# Editing an antibody Fv against a gastropod UspA domain

Our starting design is an antibody Fv that sits across a largely helical face of its target, a UspA domain-containing protein from Gastropoda. Every structure and every effect on binding here comes from computation, with nothing measured.

Target: MAEQRNVIVAMDGSDHSNYALDWYCNNVHREGDHVVLVYVPELNDLLHSSQMEQLEEQERIKQDLEAFAEILRHHGLGGKVKSIMASKPGEGILKAAEDEHGCMIFVGNRGKGLLRRTFMGSVSDYVVHHSHIPVFVCKHPNKHIPHHD

Starting design: VH: DVQLQESGPSLVKPSQTLSLTCSVTGDTRRVKSVSWIRKFPGNRLEYMGFVTRDGDTYYNPSLKSRISITRDTSKNQYYLDLNSVTTEDTATYYCANENFDYWGQGTLVTVSA VL: DIVLTQSPATLSVTPGNSVSLSCRASQSVRAYLHWYQQKSHESPRLLIKYASILESGIPSRFSGSGSGTDFTLSINSVETEDFGMYFCQQVLRMPWTFGGGTKLEIK

Folding the sequences together gives this model.
């Protein structure tokens, strides 16, 4: 008797998050998995300058959710897309994992865009330290300055 | 290892239906969906649509009233039907898997009276 | 539909030199951009997925960069087998669309 696995994949549309989804699909996926793509949109400052800017951001979030849903459909993955509004993306991801009764979490390395941590981005670091279920940190190797071979 | 191969007629008359088959061999369970893409004379590529193993579909709106993509999972075959063709449908037709890492060799279909 | 504009249309290069090919999207596609090589009478070959991820089996002289609207495919030390057509494809917004291509040819 096989129980359905509820798999959590953190998605932000970056190459790092897409690498994590790709890695799950190629190495871990089993037919029948219920995949939840968790999107935690970055909140703008509370002091928006206009209603039009707020509407444009809401439309971008909606479009991203639709695109992520098409990714699931195209890959034949059962599941859904879940957005969570949270001040910290790591907290949103863990909340989604609890809400969806997740059995494992896939996150990418978020070294791009901000000060680089040595091995993990701040989101993946937070998720690893606070998760009660297995976390797979999928690290894309192609960024930094050359090191020793 | 996965292979995809297109087959079907190379010549179709205007107003008829163009029907192509994509046959998948090798590790067929690794193919979750099949897309159809065509390349017009002049190197313009157009994404036409996909069908999943479960039969779920997407069709490019530019083709929606004319296109049907279906499959037979027991044969590992995926089908493209394009109705009411014109000479503007002359192109090389490709099938590809969901990751676009496996493509068929392509088949040239000419629409001519 | 999202329009992808590739430039230059043709790029002539002496083997051993490095080149960069440009793809610009009419609106943000985030990192949802793939690069393909297509030689005469062959099907497209996936080189780079999601802007920067090198596909298995592709030589490391190929690399991709960019996000949003501006993307670059780089080939370090071009080899004779690299000549042919190069296409970008966005896979964020349906319908997925392709660029018009860049022809890489020997100088």
């Amino acid at each position: 008797m096989a129980e359905q696995r509820n798999v959590i994949v953190a998605m932000d549309g970056s190459d790092h998050s897409n690498y994590a989804l790709d890695w799950y699909c190629n190495n871990v996926h089993r037919e029948g998995d219920h995949v939840v793509l968790v999107y935690v949109p970055e909140l703008n400052d509370l002091l928006h300058s206009s209603q039009m800017e707020q509407l444009e951001e809401q439309e971008r979030i909606k479009q991203d959710l639709e695109a992520f849903a098409e990714i699931l459909r195209h890959h034949g993955l059962g599941g859904k897309v879940k957005s969570i509004m949270a001040s910290k993306p790591g907290e949103g991801i863990l909340k989604a994992a609890e809400d969806e009764h997740g059995c494992m979490i896939f996150v990418g390395n978020r070294g791009k865009g901000l000060l680089r941590r040595t091995f993990m981005g701040s989101v993946s670091d937070y998720v690893v330290h606070h998760s009660h279920i297995p976390v797979f940190v999928c690290k894309h190797p192609n960024k930094h300055i050359p090191h020793h071979d | 290892d996965v292979q995809l191969q297109e087959s079907g007629p190379s010549l179709v008359k205007p107003s008829q239906t163009l029907s192509l088959t994509c046959s998948v061999t090798g590790d067929t369970r690794r193919v979750k969906s099949v897309s159809w893409i065509r390349k017009f004379p002049g190197n313009r590529l157009e994404y036409m649509g996909f069908v999943t193993r479960d039969g779920d579909t997407y069709y490019n709106p530019s083709l929606k009233s004319r296109i049907s993509i279906t499959r037979d999972t027991s044969k590992n075959q995926y089908y493209l039907d394009l109705n009411s063709v014109t000479t503007e449908d002359t192109a090389t037709y490709y099938c590809a898997n969901e990751n676009f890492d496996y493509w068929g060799q392509g088949t040239l279909v000419t629409v001519s009276a | 539909d999202i329009v992808l504009t590739q430039s230059p249309a043709t790029l002539s290069v002496t083997p051993g030199n490095s080149v960069s090919l440009s793809c610009r999207a009419s609106q943000s596609v985030r990192a949802y951009l793939h690069w393909y090589q297509q030689k005469s009478h062959e099907s497209p070959r996936l080189l780079i997925k999601y802007a920067s991820i090198l596909e298995s089996g592709i030589p490391s002289r190929f690399s991709g960069s960019g996000s949003g609207t501006d993307f670059t495919l780089s080939i370090n030390s071009v080899e004779t087998e690299d000549f042919g057509m190069y296409f970008c494809q966005q896979v964020l917004r349906m319908p997925w669309t392709f660029g018009g291509g860049t022809k890489l040819e020997i100088k």

Numbering runs sequentially along each chain, without an antibody scheme. The heavy chain gathers around target Arg73, His74 and His75, at the end of a helix. The light chain follows that helix from target Gln63 to His74, and also covers a neighbouring loop and helix from Asp12 to Tyr19. We build each variant on the current lead and compare the two, beginning with this design.

## Heavy Thr52Lys and light Tyr50Leu

We begin with heavy Thr52Lys and light Tyr50Leu, and by the model this variant is far less likely to bind. In the lead, heavy Thr52 only grazes target Arg73, while light Tyr50 rests against target Asn18.

The variant has no reliable pose, so we cannot inspect its contacts. A lysine might repel the nearby arginine, and a leucine might miss the surface that tyrosine covers, but we cannot separate the two effects. We keep the starting design.

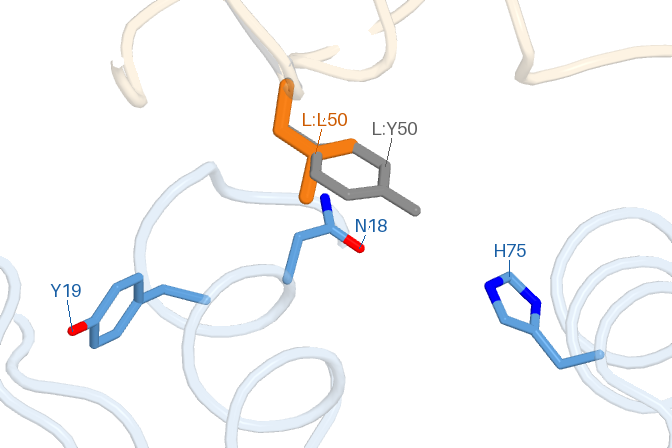
Light Tyr50Leu laid onto the earlier pose, with the old side chain gray, the new one orange, and target Asn18, Tyr19 and His75 blue. In every panel, a dashed line is a polar contact in that particular model; the text follows the consensus of the predictions, so the two can differ.

## Heavy Lys32Arg

Heavy Lys32Arg, in CDR-H1, makes binding more likely in the model. The lysine lies against target His75. The arginine keeps that contact, reaches target Cys25, and hydrogen-bonds to the His75 backbone.

Its broad guanidinium group, rich in hydrogen-bond donors, probably suits the exposed backbone at the end of a helix. Heavy Ser33 loses its bond to the target His74 side chain, but this variant still becomes the current lead.

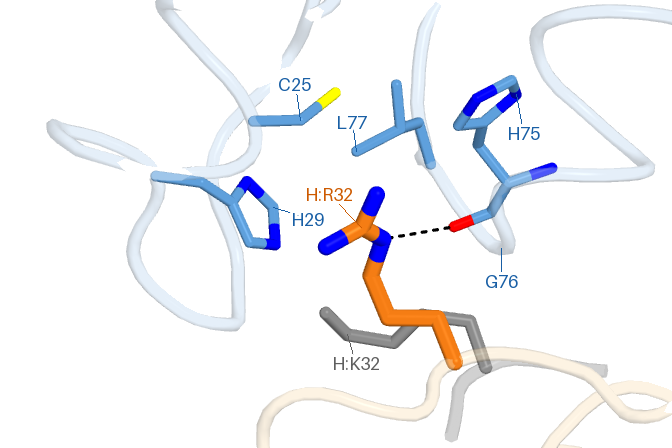
Heavy Lys32Arg with target Cys25, His29, His75 and Gly76.

## Heavy Ser33Asp

Next door, heavy Ser33Asp gives a variant that the model finds much less likely to bind. The serine hydrogen-bonds to the backbone of target His74. With aspartate the Fv takes a different pose, in which the new residue meets target Ser50 and Gln51 and bonds to the Gln51 backbone.

A plausible reading is that the original spot suits a small hydroxyl and cannot accommodate a charged carboxylate. Serine stays.

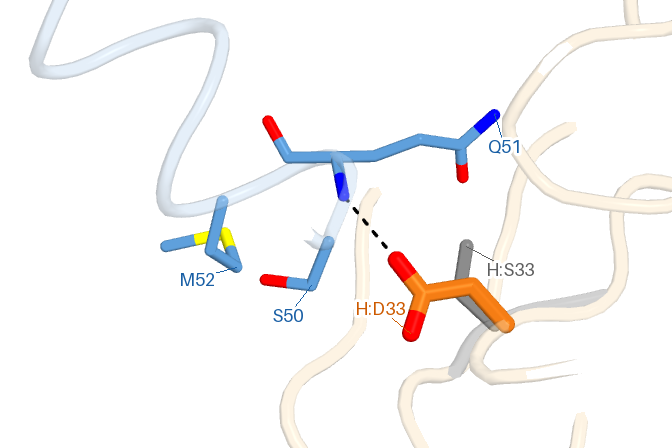
Heavy Ser33Asp, with the old binder laid onto the new pose, near target Ser50, Gln51 and Met52.

## Light Arg30Tyr

Over in CDR-L1, light Arg30Tyr raises the predicted likelihood of binding. The arginine forms a salt bridge with target Asp64 and a hydrogen bond to the backbone of target Asp12. Tyrosine gives these up, and instead lies against Asp64 and hydrogen-bonds to it. Elsewhere, heavy Phe50 loses contact with target Glu70.

So a salt bridge can be worth trading, here apparently for a rigid ring with a polar tip. The current lead now carries heavy Arg32 and light Tyr30.

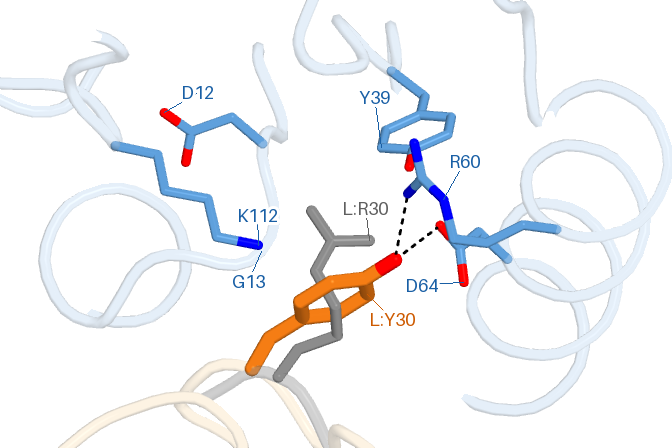
Light Arg30Tyr with target Asp12, Gly13, Tyr39, Arg60 and Asp64.

## Heavy Tyr58Trp

With heavy Tyr58Trp, in CDR-H2, the variant is about as likely to bind as the lead, by the model. Tyrosine just brushes target Arg73, and tryptophan just brushes Arg73 and Glu70. The position seems too peripheral for a larger ring to pay, and we leave the edit behind.

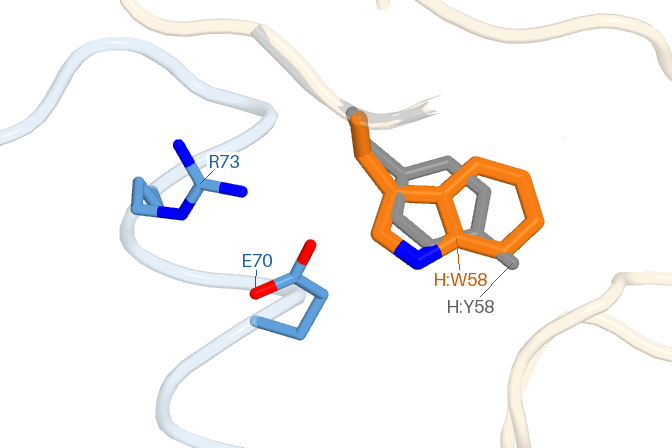
Heavy Tyr58Trp beside target Glu70 and Arg73.

## Heavy Asp56Trp

Heavy Asp56Trp leaves the modelled chance of binding essentially unchanged. In the current lead, the aspartate forms a salt bridge with target Arg73. Tryptophan leans on that arginine instead, and the backbone of heavy Thr57 loses its hydrogen bond to it. The new packing may roughly repay the lost polar contacts. We keep aspartate.

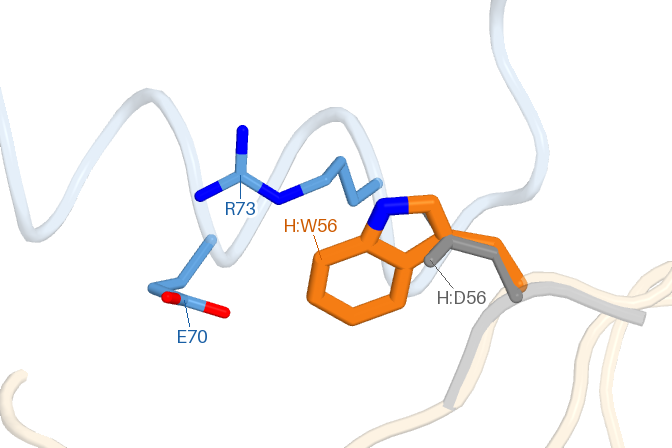
Heavy Asp56Trp with target Glu70 and Arg73.

## Heavy Tyr58Phe

Now take heavy Tyr58Phe, which the model finds neither more nor less likely to bind. Without its hydroxyl, the ring still only skims target Arg73, although heavy Asp56 loses its salt bridge to that residue. This suggests that neither the hydroxyl nor the bridge contributes much. The lead is unchanged.

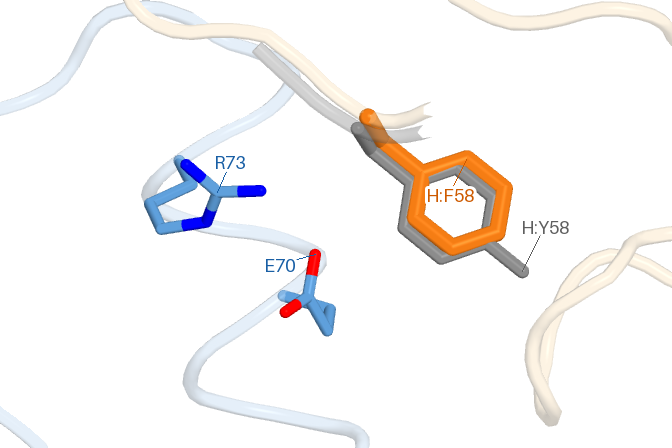
Heavy Tyr58Phe near target Glu70 and Arg73.

## Heavy Arg32Gly and light Ala31Ser

When we pair heavy Arg32Gly with light Ala31Ser, predicted binding becomes far less likely. In the current lead, heavy Arg32 lies against target Cys25, His29 and His75, and bonds to the Cys25 backbone. Light Ala31 nestles against target Ser14 and Asp15, with a backbone-to-backbone hydrogen bond to Gly13.

The model cannot place this variant with confidence. Glycine removes the arginine's whole side chain, and serine may crowd a close approach between backbones. Either or both could be responsible, and we take neither forward.

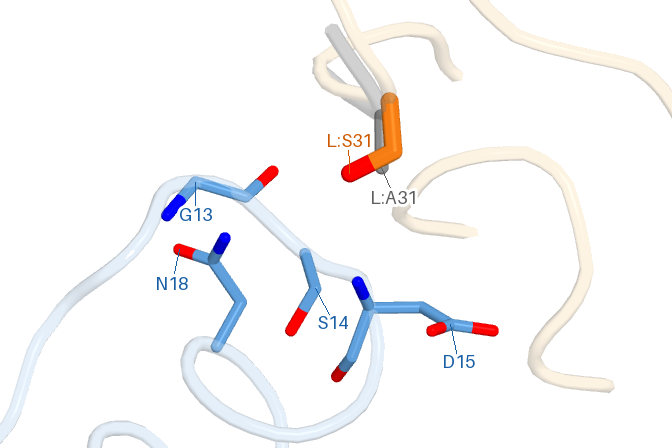
Light Ala31Ser laid onto the earlier pose, with target Gly13, Ser14, Asp15 and Asn18.

## Light Tyr50Phe

Light Tyr50Phe, in CDR-L2, is much less likely to bind, by the model. Both rings sit against target Asp15 and Asn18. The salt bridge from heavy Asp56 to target Arg73 disappears, but we have already seen it go without a penalty.

The contacts, then, do not explain the drop. Since the edit removes only a hydroxyl, we can infer that this group matters, perhaps because the surface is so polar. Tyrosine stays.

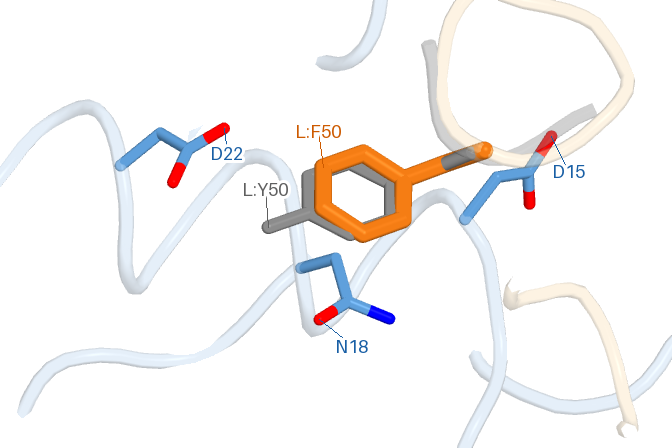
Light Tyr50Phe with target Asp15, Asn18 and Asp22.

## Heavy Phe100Leu

In CDR-H3, heavy Phe100Leu lowers the modelled likelihood of binding. Phenylalanine makes only glancing contact with target His74 in the current lead, and leucine holds no lasting contact with the target. The flat ring may help through that light touch, or by supporting the loop's shape. We set the edit aside.

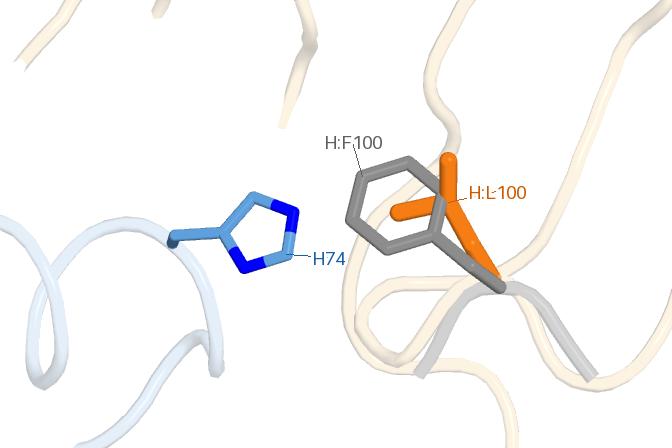
Heavy Phe100Leu beside target His74.

## Heavy Phe100His

At the same position, heavy Phe100His is predicted to be about as likely to bind as the lead. Histidine grazes target His74 much as phenylalanine does. Set beside leucine, this suggests that an aromatic ring matters more here than hydrophobicity alone. With no gain, we keep phenylalanine.

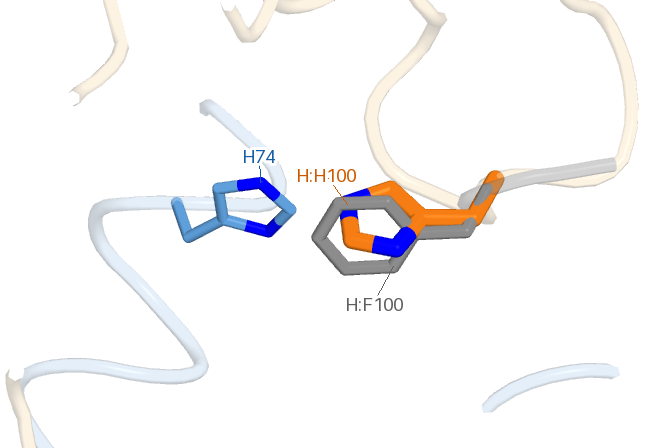
Heavy Phe100His beside target His74.

## Light Ser52Thr

Light Ser52Thr makes no real difference to the computed chance of binding. Both side chains offer a hydroxyl, and both hydrogen-bond to target Asp15. A close approach of like charges, between heavy Asp54 and target Glu31, also goes away without evident benefit. The lead keeps its serine.

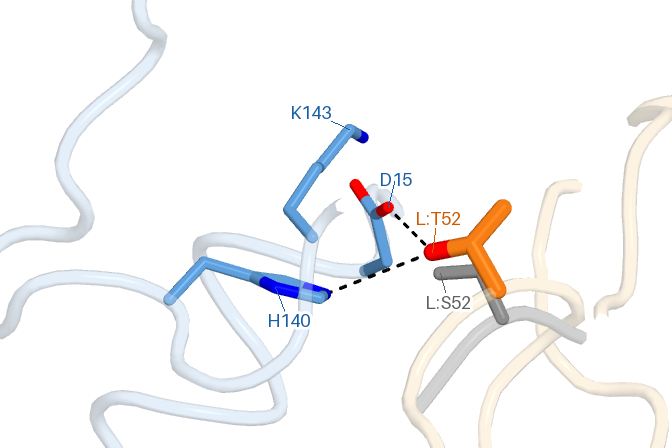
Light Ser52Thr with target Asp15, His140 and Lys143.

## Light Tyr50Leu and light Arg93Tyr

Combine light Tyr50Leu with light Arg93Tyr, and the model finds binding far less likely. In the lead, light Tyr50 covers target Asp15 and Asn18. Light Arg93 runs along target Gln63, bonds to its backbone, and forms a salt bridge with target Asp64.

No dependable pose emerges for the variant. Every replacement of light Tyr50 has come with a large drop, which makes it a suspect, but losing the arginine could matter too. We discard both edits.

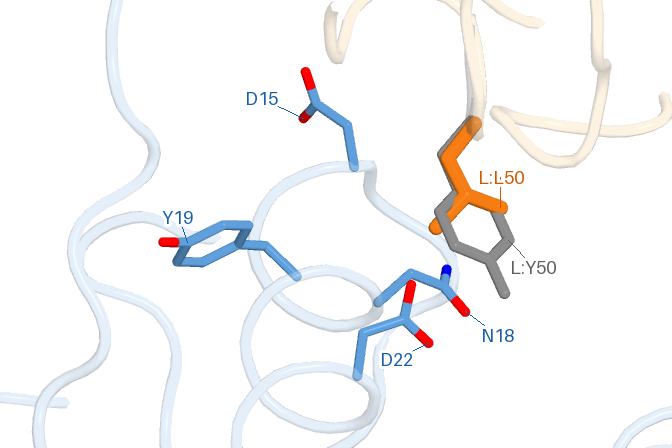
Light Tyr50Leu laid onto the earlier pose, with target Asp15, Asn18, Tyr19 and Asp22.

## Light Tyr32Gln

After light Tyr32Gln, binding is about as likely as before, by the model. Tyrosine fits against target Gly13, Asn18, Phe68 and Ile71, and hydrogen-bonds to Asn18. Glutamine keeps only the hydrogen bond. That so much packing can go suggests the polar link may be the more useful part. The lead retains tyrosine.

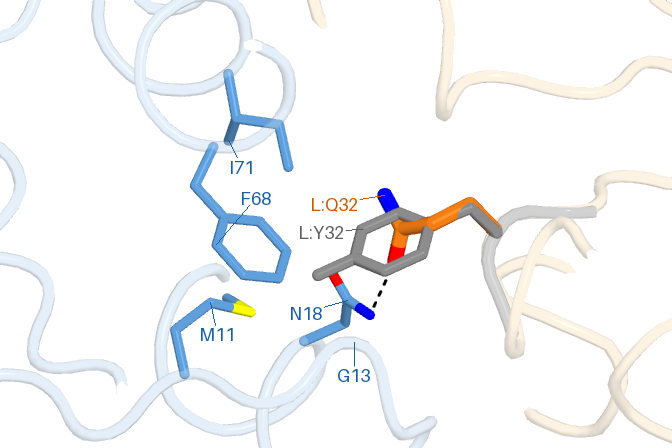
Light Tyr32Gln with target Gly13, Asn18, Phe68 and Ile71.

## Heavy Glu98Asn and light Leu92Phe

Heavy Glu98Asn together with light Leu92Phe gives a variant that is more likely to bind, by the model. In CDR-H3, the glutamate rests against target His74, whereas the neutral asparagine hydrogen-bonds to target His75. In CDR-L3, the leucine contacts only target Ala67, whereas phenylalanine spreads across Asp64, Ala67, Phe68 and Ile71.

Other hydrogen bonds shift too. Heavy Arg32 gains one to the target Gly76 backbone, heavy Ser33 regains its bond to the target His74 side chain, and light Tyr30 reaches target Tyr39. Heavy Asn99 loses its bond to target His75.

Fuller coverage of a mostly hydrophobic patch and a better polar fit at the histidines are both plausible, so neither edit gets the credit alone. This variant becomes the current lead.

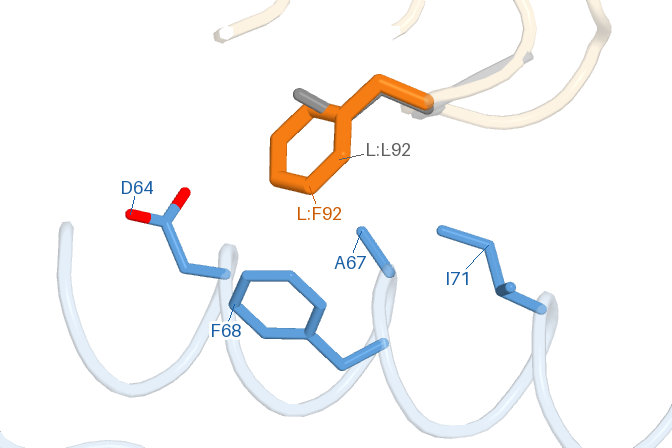
Light Leu92Phe with target Asp64, Ala67, Phe68 and Ile71.

## Heavy Lys32Arg and Glu98Asn with light Arg30Tyr and Leu92Phe

These four edits make up our best design overall. The model places its interface with confidence and finds it far more likely to bind than the starting design.

Final design: VH: DVQLQESGPSLVKPSQTLSLTCSVTGDTRRVRSVSWIRKFPGNRLEYMGFVTRDGDTYYNPSLKSRISITRDTSKNQYYLDLNSVTTEDTATYYCANNNFDYWGQGTLVTVSA VL: DIVLTQSPATLSVTPGNSVSLSCRASQSVYAYLHWYQQKSHESPRLLIKYASILESGIPSRFSGSGSGTDFTLSINSVETEDFGMYFCQQVFRMPWTFGGGTKLEIK

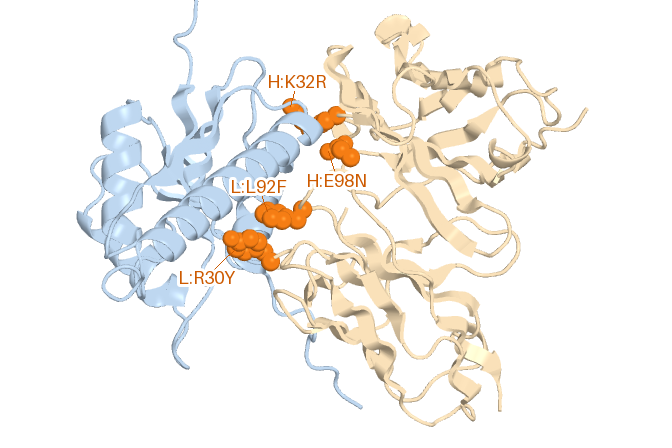
The whole final complex, with the target pale blue, the binder pale orange, and side chains that differ from the start as orange spheres.

So what does this target want? Around target His74 and His75, the predictions favor arginine at heavy 32 to reach the backbone, a small serine at heavy 33, and an aromatic ring at heavy 100. Beside target Asp64, they favor tyrosine at light 30. They also favor phenylalanine at light 92 with asparagine at heavy 98, tested only as a pair.

At target Asp15 and Asn18, the predictions favor tyrosine at light 50, hydroxyl included, and tolerate swaps at light 32 and 52 that preserve the hydrogen bonds. Larger rings at heavy 56 and 58 bring no predicted gain. The changes to avoid, by the model, are aspartate at heavy 33, leucine at heavy 100, glycine at heavy 32 combined with serine at light 31, and the loss of light Tyr50.